# Recognition of a Bacteroides mobilization protein by a nanobody

The target, a Bacteroides mobilization protein or one domain of it: MIVEGVTFNEERVRNMKKRDFINTHKNVFFLDRPPEEREKTLSSIYDDIASSGAARQKKDDCIL

The starting nanobody (VHH): QVQLVESGGGLVQAGGSLRLSCAASGRDVSDHNNGWFRQAPGKEREFVAVVYSIDGGTDYAHSVKGRFTISRDNAKNTVYLQMNSLKPEDTAVYYCAVAIYNGRGRPGWYWGQGTQVTVSS

Co-folded model of the target and the binder:
Amino acid sequence: MIVEGVTFNEERVRNMKKRDFINTHKNVFFLDRPPEEREKTLSSIYDDIASSGAARQKKDDCIL
Amino acid sequence: QVQLVESGGGLVQAGGSLRLSCAASGRDVSDHNNGWFRQAPGKEREFVAVVYSIDGGTDYAHSVKGRFTISRDNAKNTVYLQMNSLKPEDTAVYYCAVAIYNGRGRPGWYWGQGTQVTVSS
Repeated sequence: MIVEGVTFNEERVRNMKKRDFINTHKNVFFLDRPPEEREKTLSSIYDDIASSGAARQKKDDCIL
Repeated sequence: QVQLVESGGGLVQAGGSLRLSCAASGRDVSDHNNGWFRQAPGKEREFVAVVYSIDGGTDYAHSVKGRFTISRDNAKNTVYLQMNSLKPEDTAVYYCAVAIYNGRGRPGWYWGQGTQVTVSS
């Protein structure tokens, strides 16, 4: 999954608890914005990756 | 105090490879998120790669995914960036960085001095 020029490792993210994902990544990405906005964006990324399981991995359009 | 010393930069032909090293002192690399950033002339510094302390996992800028690999050697307190299939657009000063939390302050990156990578066509 690509967000703002970063390619996230979806398998790794799915193996993390949501809170651990947010806490780890909020100090690395989106540092140009307030912490609450960073957490909201990271929560959305996590949820999108979680919903994209085996069915989404079969689509050829994820190459973008 | 943390000190970061980058090495391994140089001139390489397109399609070639380089391995950058970042020797750290003052803090253990395994206790922090470690990254590489780069800055081309006339551009802002951009994210390249990160390795996380929590699980050793990695993330990459889309432009380098599949070509670059970040790693670390905790015994040597050193972070690496293996750069393969280099392109002229990879030409930049590459900075090693460590994420430092200062208690109640904002998280931020502490930077090394940088090492020049030049990729000729």

Numbering runs sequentially along each chain, without an antibody scheme. The site combines a target strand (V6 to F8), helical residues R12, T24 and H25, and a loop bearing N27, V28 and F29. The binder's framework pairs with the strand, its CDR2 presents Y52, D55 and D59 to target R12, and its CDR1 and CDR3 meet the loop.

Nothing here is assayed; all structures and effects on binding are a model's predictions. Each design edits the incumbent, the best sequence so far.

## 1. Y52D/T58E

The Y52D/T58E variant shows poorer predicted binding. Binder Y52 lies against target R12, T24, H25 and V28 and hydrogen-bonds to H25, while T58 is peripheral. The variant cannot be placed reliably, but a small carboxylate probably cannot cover what the ring covers.

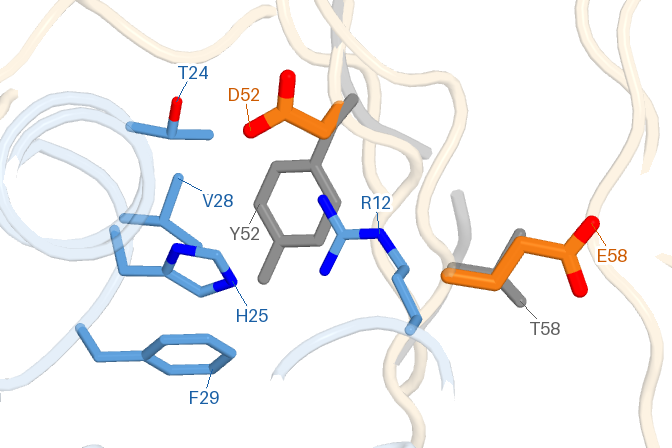
Y52D/T58E laid onto the incumbent's pose, with old side chains gray, new ones orange and target R12, T24, H25, V28 and F29 blue. In every panel, a dashed line is a polar contact in that particular model; a bond that most other predictions lack is treated as absent in the text.

## 2. G57R/Y101H

The G57R/Y101H variant is predicted to be less able to bind the target. Its pose is uncertain. In CDR3, histidine may miss the hydrogen bond that Y101 makes to target N27; in CDR2, the new arginine may repel target R12, which G57 grazes.

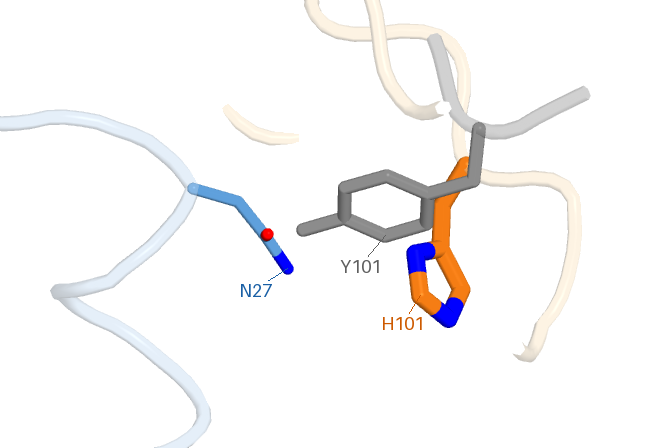
Y101H laid onto the incumbent's pose, beside target N27.

## 3. Y52K/D59H/Y101F

The computed effect of Y52K/D59H/Y101F on binding is negative. No dependable pose emerges. The edits remove the acid at 59 that pairs with target R12, put a positive charge nearby at 52, and strip the hydroxyl from 101. Any could contribute, and the starting sequence remains the incumbent.

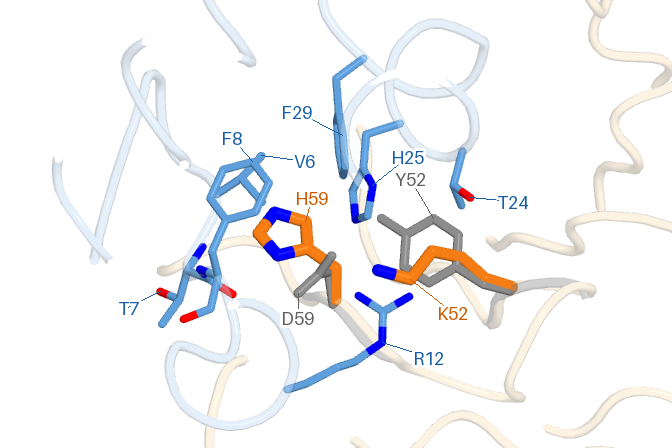
D59H/Y52K laid onto the incumbent's pose, near target F8, R12, H25 and F29.

## 4. H32D/Y52F

For the binder carrying H32D/Y52F, modelled association is favored over the incumbent. Binder F52 keeps its ring against target R12, H25 and V28, giving up T24 and the hydrogen bond to H25, so the hydroxyl appears dispensable. Binder D59 gains contact with target F29, and Y101 comes away from target N27. Position 32, in CDR1, has no lasting contact before or after. Neither edit is isolated, and both are carried forward.

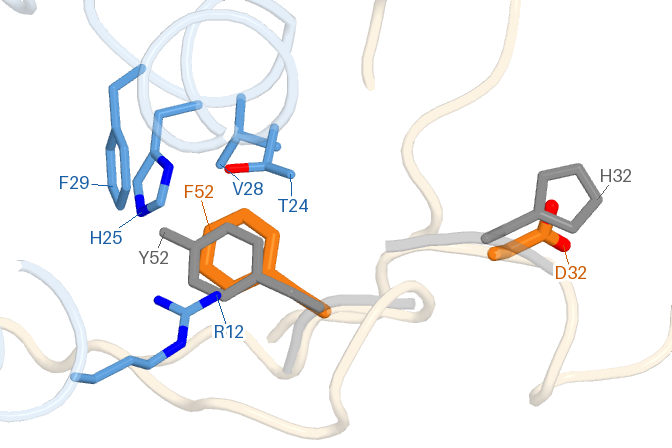
Y52F/H32D with target R12, T24, H25, V28 and F29.

## 5. D59Y/Y101L

For D59Y/Y101L, the predicted result is a large gain in binding over the incumbent. There, binder D59 hydrogen-bonds to target H25 and touches F29. Y59 instead spreads across target F8, N9, R12, H25 and F29, hydrogen-bonding to both R12 and H25. A ring with a polar tip plausibly suits this partly aromatic, partly polar surface.

Binder L101 only brushes target N27, where Y101 no longer held a steady contact. Elsewhere, binder P107 reaches target L31 and W109 hydrogen-bonds to the backbone of target V28. The contacts point to Y59, although the edits are not separated. Both are kept.

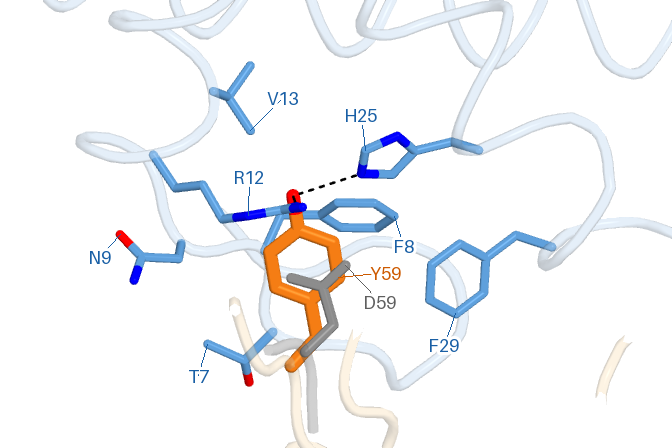
D59Y among target F8, N9, R12, H25 and F29.

## 6. Y59Q/P107Y

The Y59Q/P107Y variant shows far poorer predicted binding. Binder Q59 retains target F8, F29 and the hydrogen bond to H25 but loses N9 and R12. In CDR3, Y107 merely skims target N27 and L31, against which proline sat closely. Added contact between binder V50 and target V28 apparently cannot compensate.

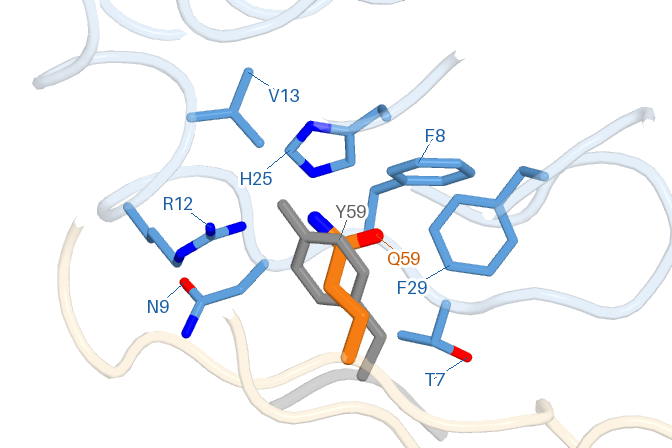
Y59Q among target F8, N9, R12, H25 and F29.

## 7. F52E/T58H/P107T

F52E/T58H/P107T is expected to leave the binder much less able to bind. Its placement is unresolved. Glutamate replaces the ring beside target V28 with a charge that may be costly to bury, and proline's fit against target N27 and L31 is probably disturbed. Binder T58 had little contact to lose.

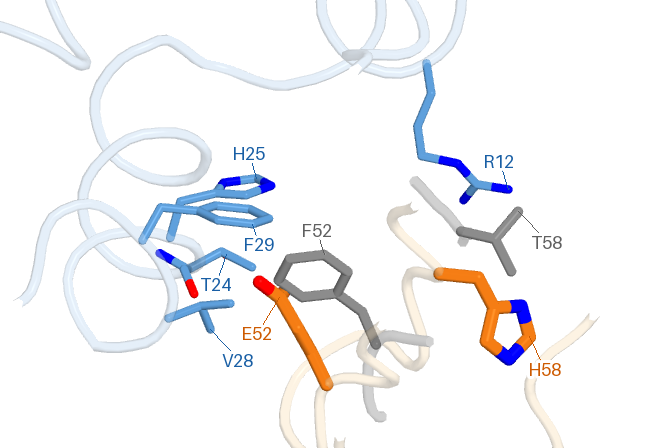
F52E/T58H near target R12, H25, V28 and F29.

## 8. N34M/N102D/G103R

The predicted effect of N34M/N102D/G103R on binding is positive. None of these positions, 34 in CDR1 or 102 and 103 in CDR3, steadily touches the target before or after. Binder P107 gains target R38, while W109 loses its hydrogen bond to target V28. The contacts do not explain the gain, though a change in loop shape is possible. All three edits enter the incumbent.

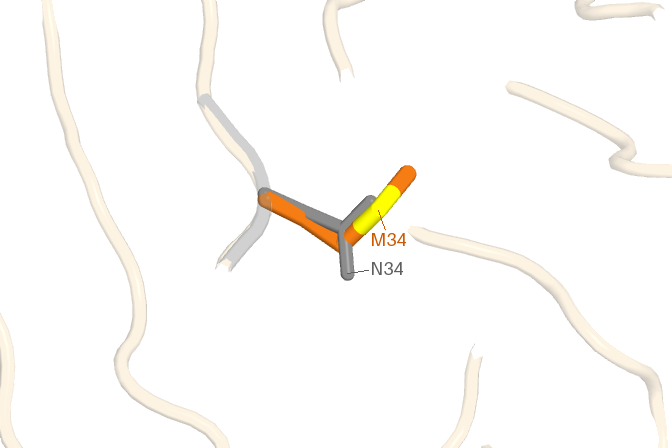
N34M, with no target residue close enough to draw.

## 9. V50E/F52L/T58Y

With V50E/F52L/T58Y, modelled association is strongly disfavored relative to the incumbent. No trustworthy pose results. Binder F52 now covers target R12, H25, V28 and F29, which leucine may be too small to span. V50E also brings charge toward the nonpolar V28 and F29, and T58Y adds bulk near target N9.

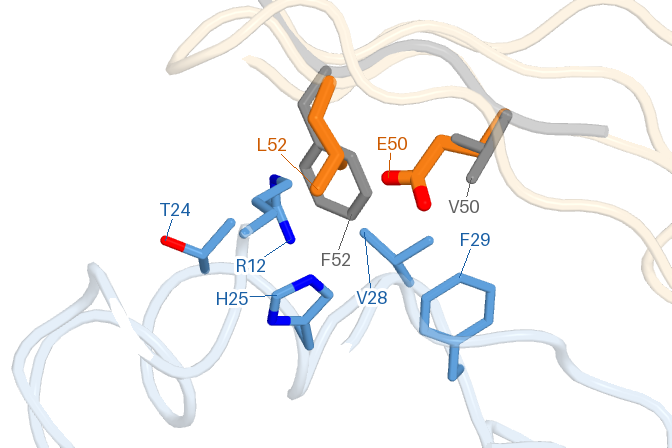
F52L/V50E near target R12, H25, V28 and F29.

## 10. D55E/Y59M

For D55E/Y59M, the computed result is a large loss in binding. Binder D55 forms a salt bridge with target R12, but E55, despite its equal charge, holds no contact. M59 leaves the tyrosine's site for target F30 and D32, and binder F52 and P107 lose target F29 and R38 respectively, suggesting that the whole binder shifts.

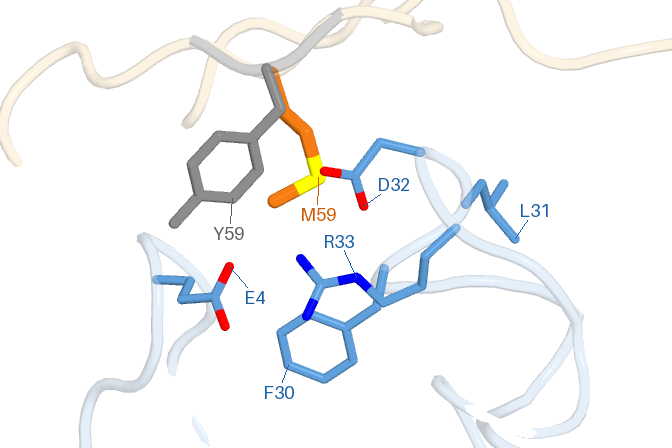
Y59M near target F30, L31 and D32, with the old binder laid onto the new pose.

## 11. Y59E/P107T/G108N

The Y59E/P107T/G108N variant shows much poorer modelled binding. Binder E59 keeps target F8 and F29 and forms a salt bridge with R12, but gives up N9 and H25. T107 hydrogen-bonds to target N27 while losing L31 and R38, and N108 loses glycine's faint touch on L31. New polar pairings, even with added contacts from binder V50, I54 and H62, seem a poor trade for the fit of the two rings.

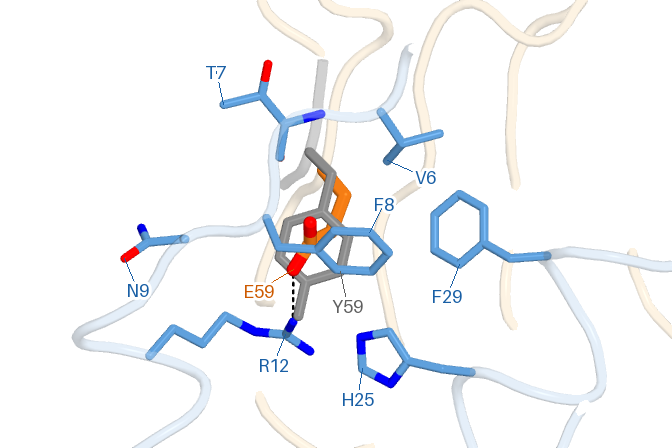
Y59E among target F8, N9, R12, H25 and F29.

## 12. Y59Q/P107Q/G108P

Y59Q/P107Q/G108P is predicted to leave the binder far less able to bind. The new contacts cannot be assigned. Flexible amides replace the well-seated rings at 59 and 107, and proline at 108 may forbid a backbone shape that glycine allows near target L31.

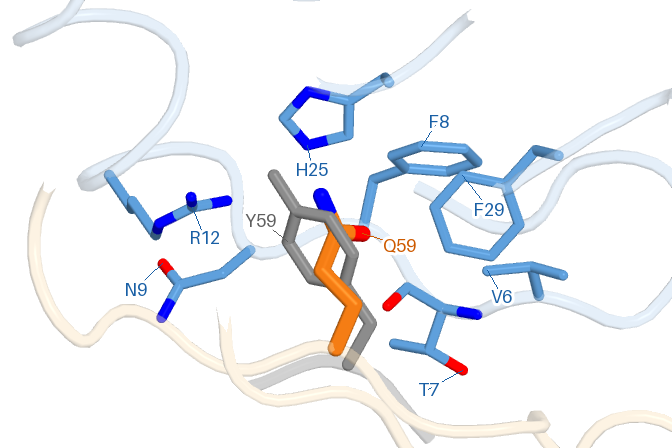
Y59Q with target F8, R12, H25 and F29.

## 13. I54F/D55N/Y59I

The expected effect of I54F/D55N/Y59I on binding is strongly negative. The pose is doubtful, but asparagine cannot keep the salt bridge to target R12, and isoleucine's side chain cannot hydrogen-bond to R12 or H25. I54F enlarges a CDR2 residue that only fringes target R12 and T24.

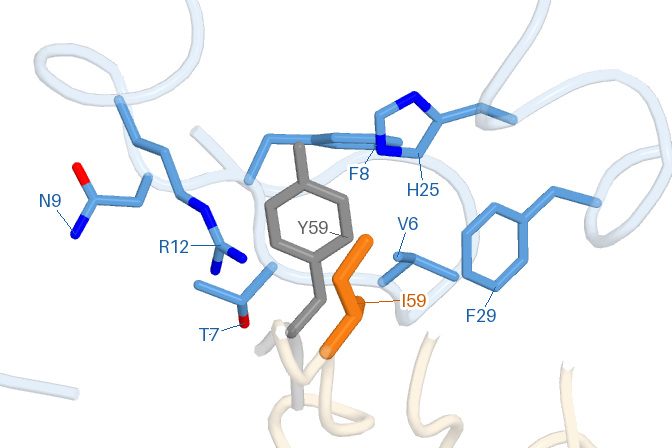
Y59I with target F8, N9, R12, H25 and F29.

## 14. F52Y/P107Y

For the binder carrying F52Y/P107Y, predicted association is strongly disfavored relative to the incumbent. No reliable complex is obtained. Tyrosine at 52 fitted against target H25 in the starting design, so suspicion falls more on replacing the compact P107, although the restored hydroxyl may also carry a cost.

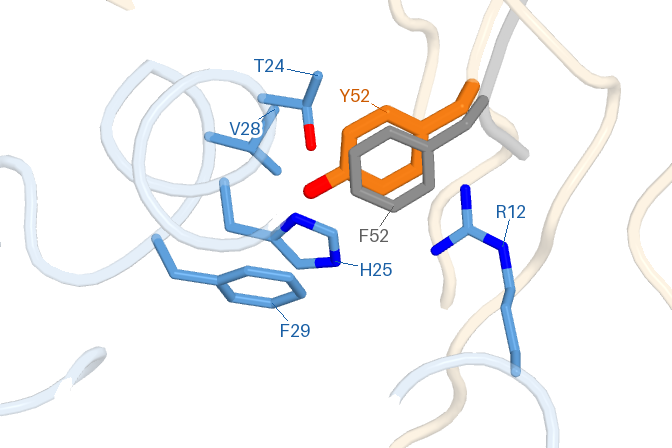
F52Y near target R12, H25, V28 and F29.

## 15. N33Q/D55S

For N33Q/D55S, the predicted result is a large loss in binding. Binder N33, in CDR1, rests against target V28, where a longer amide may crowd, and serine at 55 removes the charge facing target R12. Without a settled pose, both explanations are tentative.

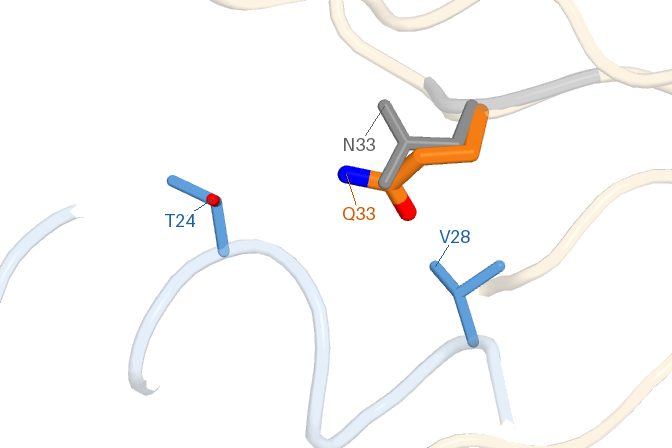
N33Q laid onto the incumbent's pose, beside target T24 and V28.

## 16. N33Y/G57D

The N33Y/G57D variant shows far poorer computed binding. Its geometry is uncertain. Tyrosine may be too bulky beside target V28. Designs with either charge at binder 57 lose, hinting that glycine's size or flexibility matters more than attraction to target R12, though neither edit is tested alone.

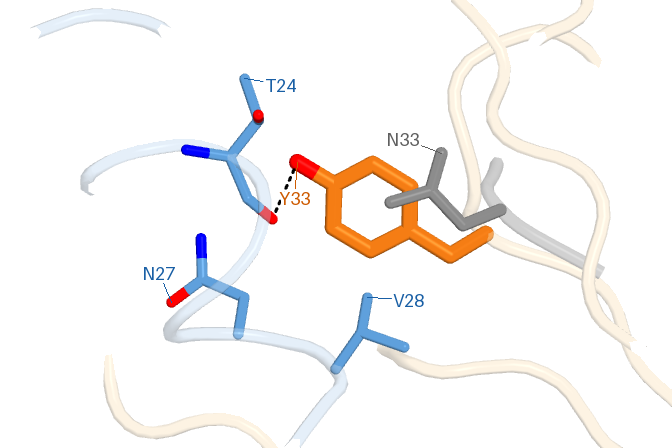
N33Y beside target T24, N27 and V28.

## 17. V50P/I54T/L101F

V50P/I54T/L101F is expected to leave the binder much less able to bind. All three original residues touch the target only lightly and the variant's pose is unclear, so contacts do not explain the loss. Proline at 50 may distort the strand leading into the CDR2 loop.

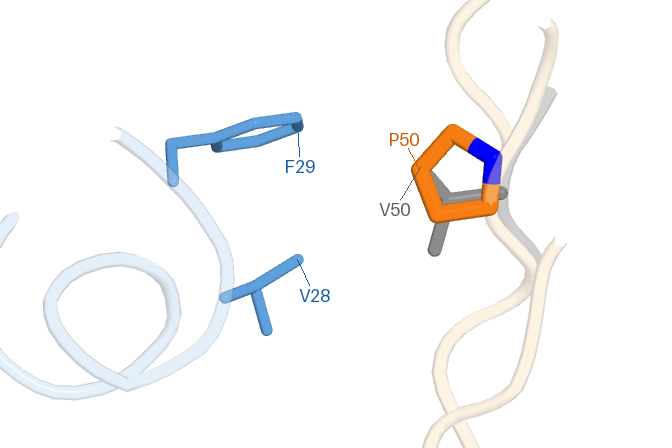
V50P beside target V28 and F29.

## What the target favors

Design 8 is the overall best. It carries H32D/N34M/Y52F/D59Y/Y101L/N102D/G103R, has a confidently modelled interface and is predicted to bind far better than the start.

Its sequence: QVQLVESGGGLVQAGGSLRLSCAASGRDVSDDNMGWFRQAPGKEREFVAVVFSIDGGTYYAHSVKGRFTISRDNAKNTVYLQMNSLKPEDTAVYYCAVAILDRRGRPGWYWGQGTQVTVSS

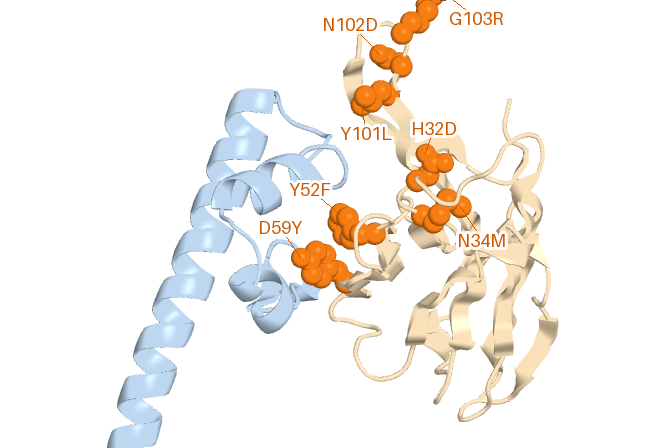
The final complex, target pale blue and binder pale orange, with side chains that differ from the start as orange spheres.

The predictions favor two aromatic rings in the binder's CDR2: tyrosine at 59, spanning target F8, N9 and F29 while hydrogen-bonding to R12 and H25, and phenylalanine at 52, over target R12, H25, V28 and F29. Around them, they favor aspartate at 55 for target R12, proline at 107 for target N27, L31 and R38, and a modest asparagine at 33 for target V28.

The unedited supports are binder F47 on target V6 and F29, W109 on target V28, K65 on target T7, and backbone hydrogen bonds from binder Y60 and H62 to target T7 and G5.

The predictions disfavor designs with nonaromatic residues at 52 or 59, replacements for D55 or P107, added bulk at 33, charge at 57, or charge or proline at 50. Since every design changes several residues, these preferences are inferred from combinations.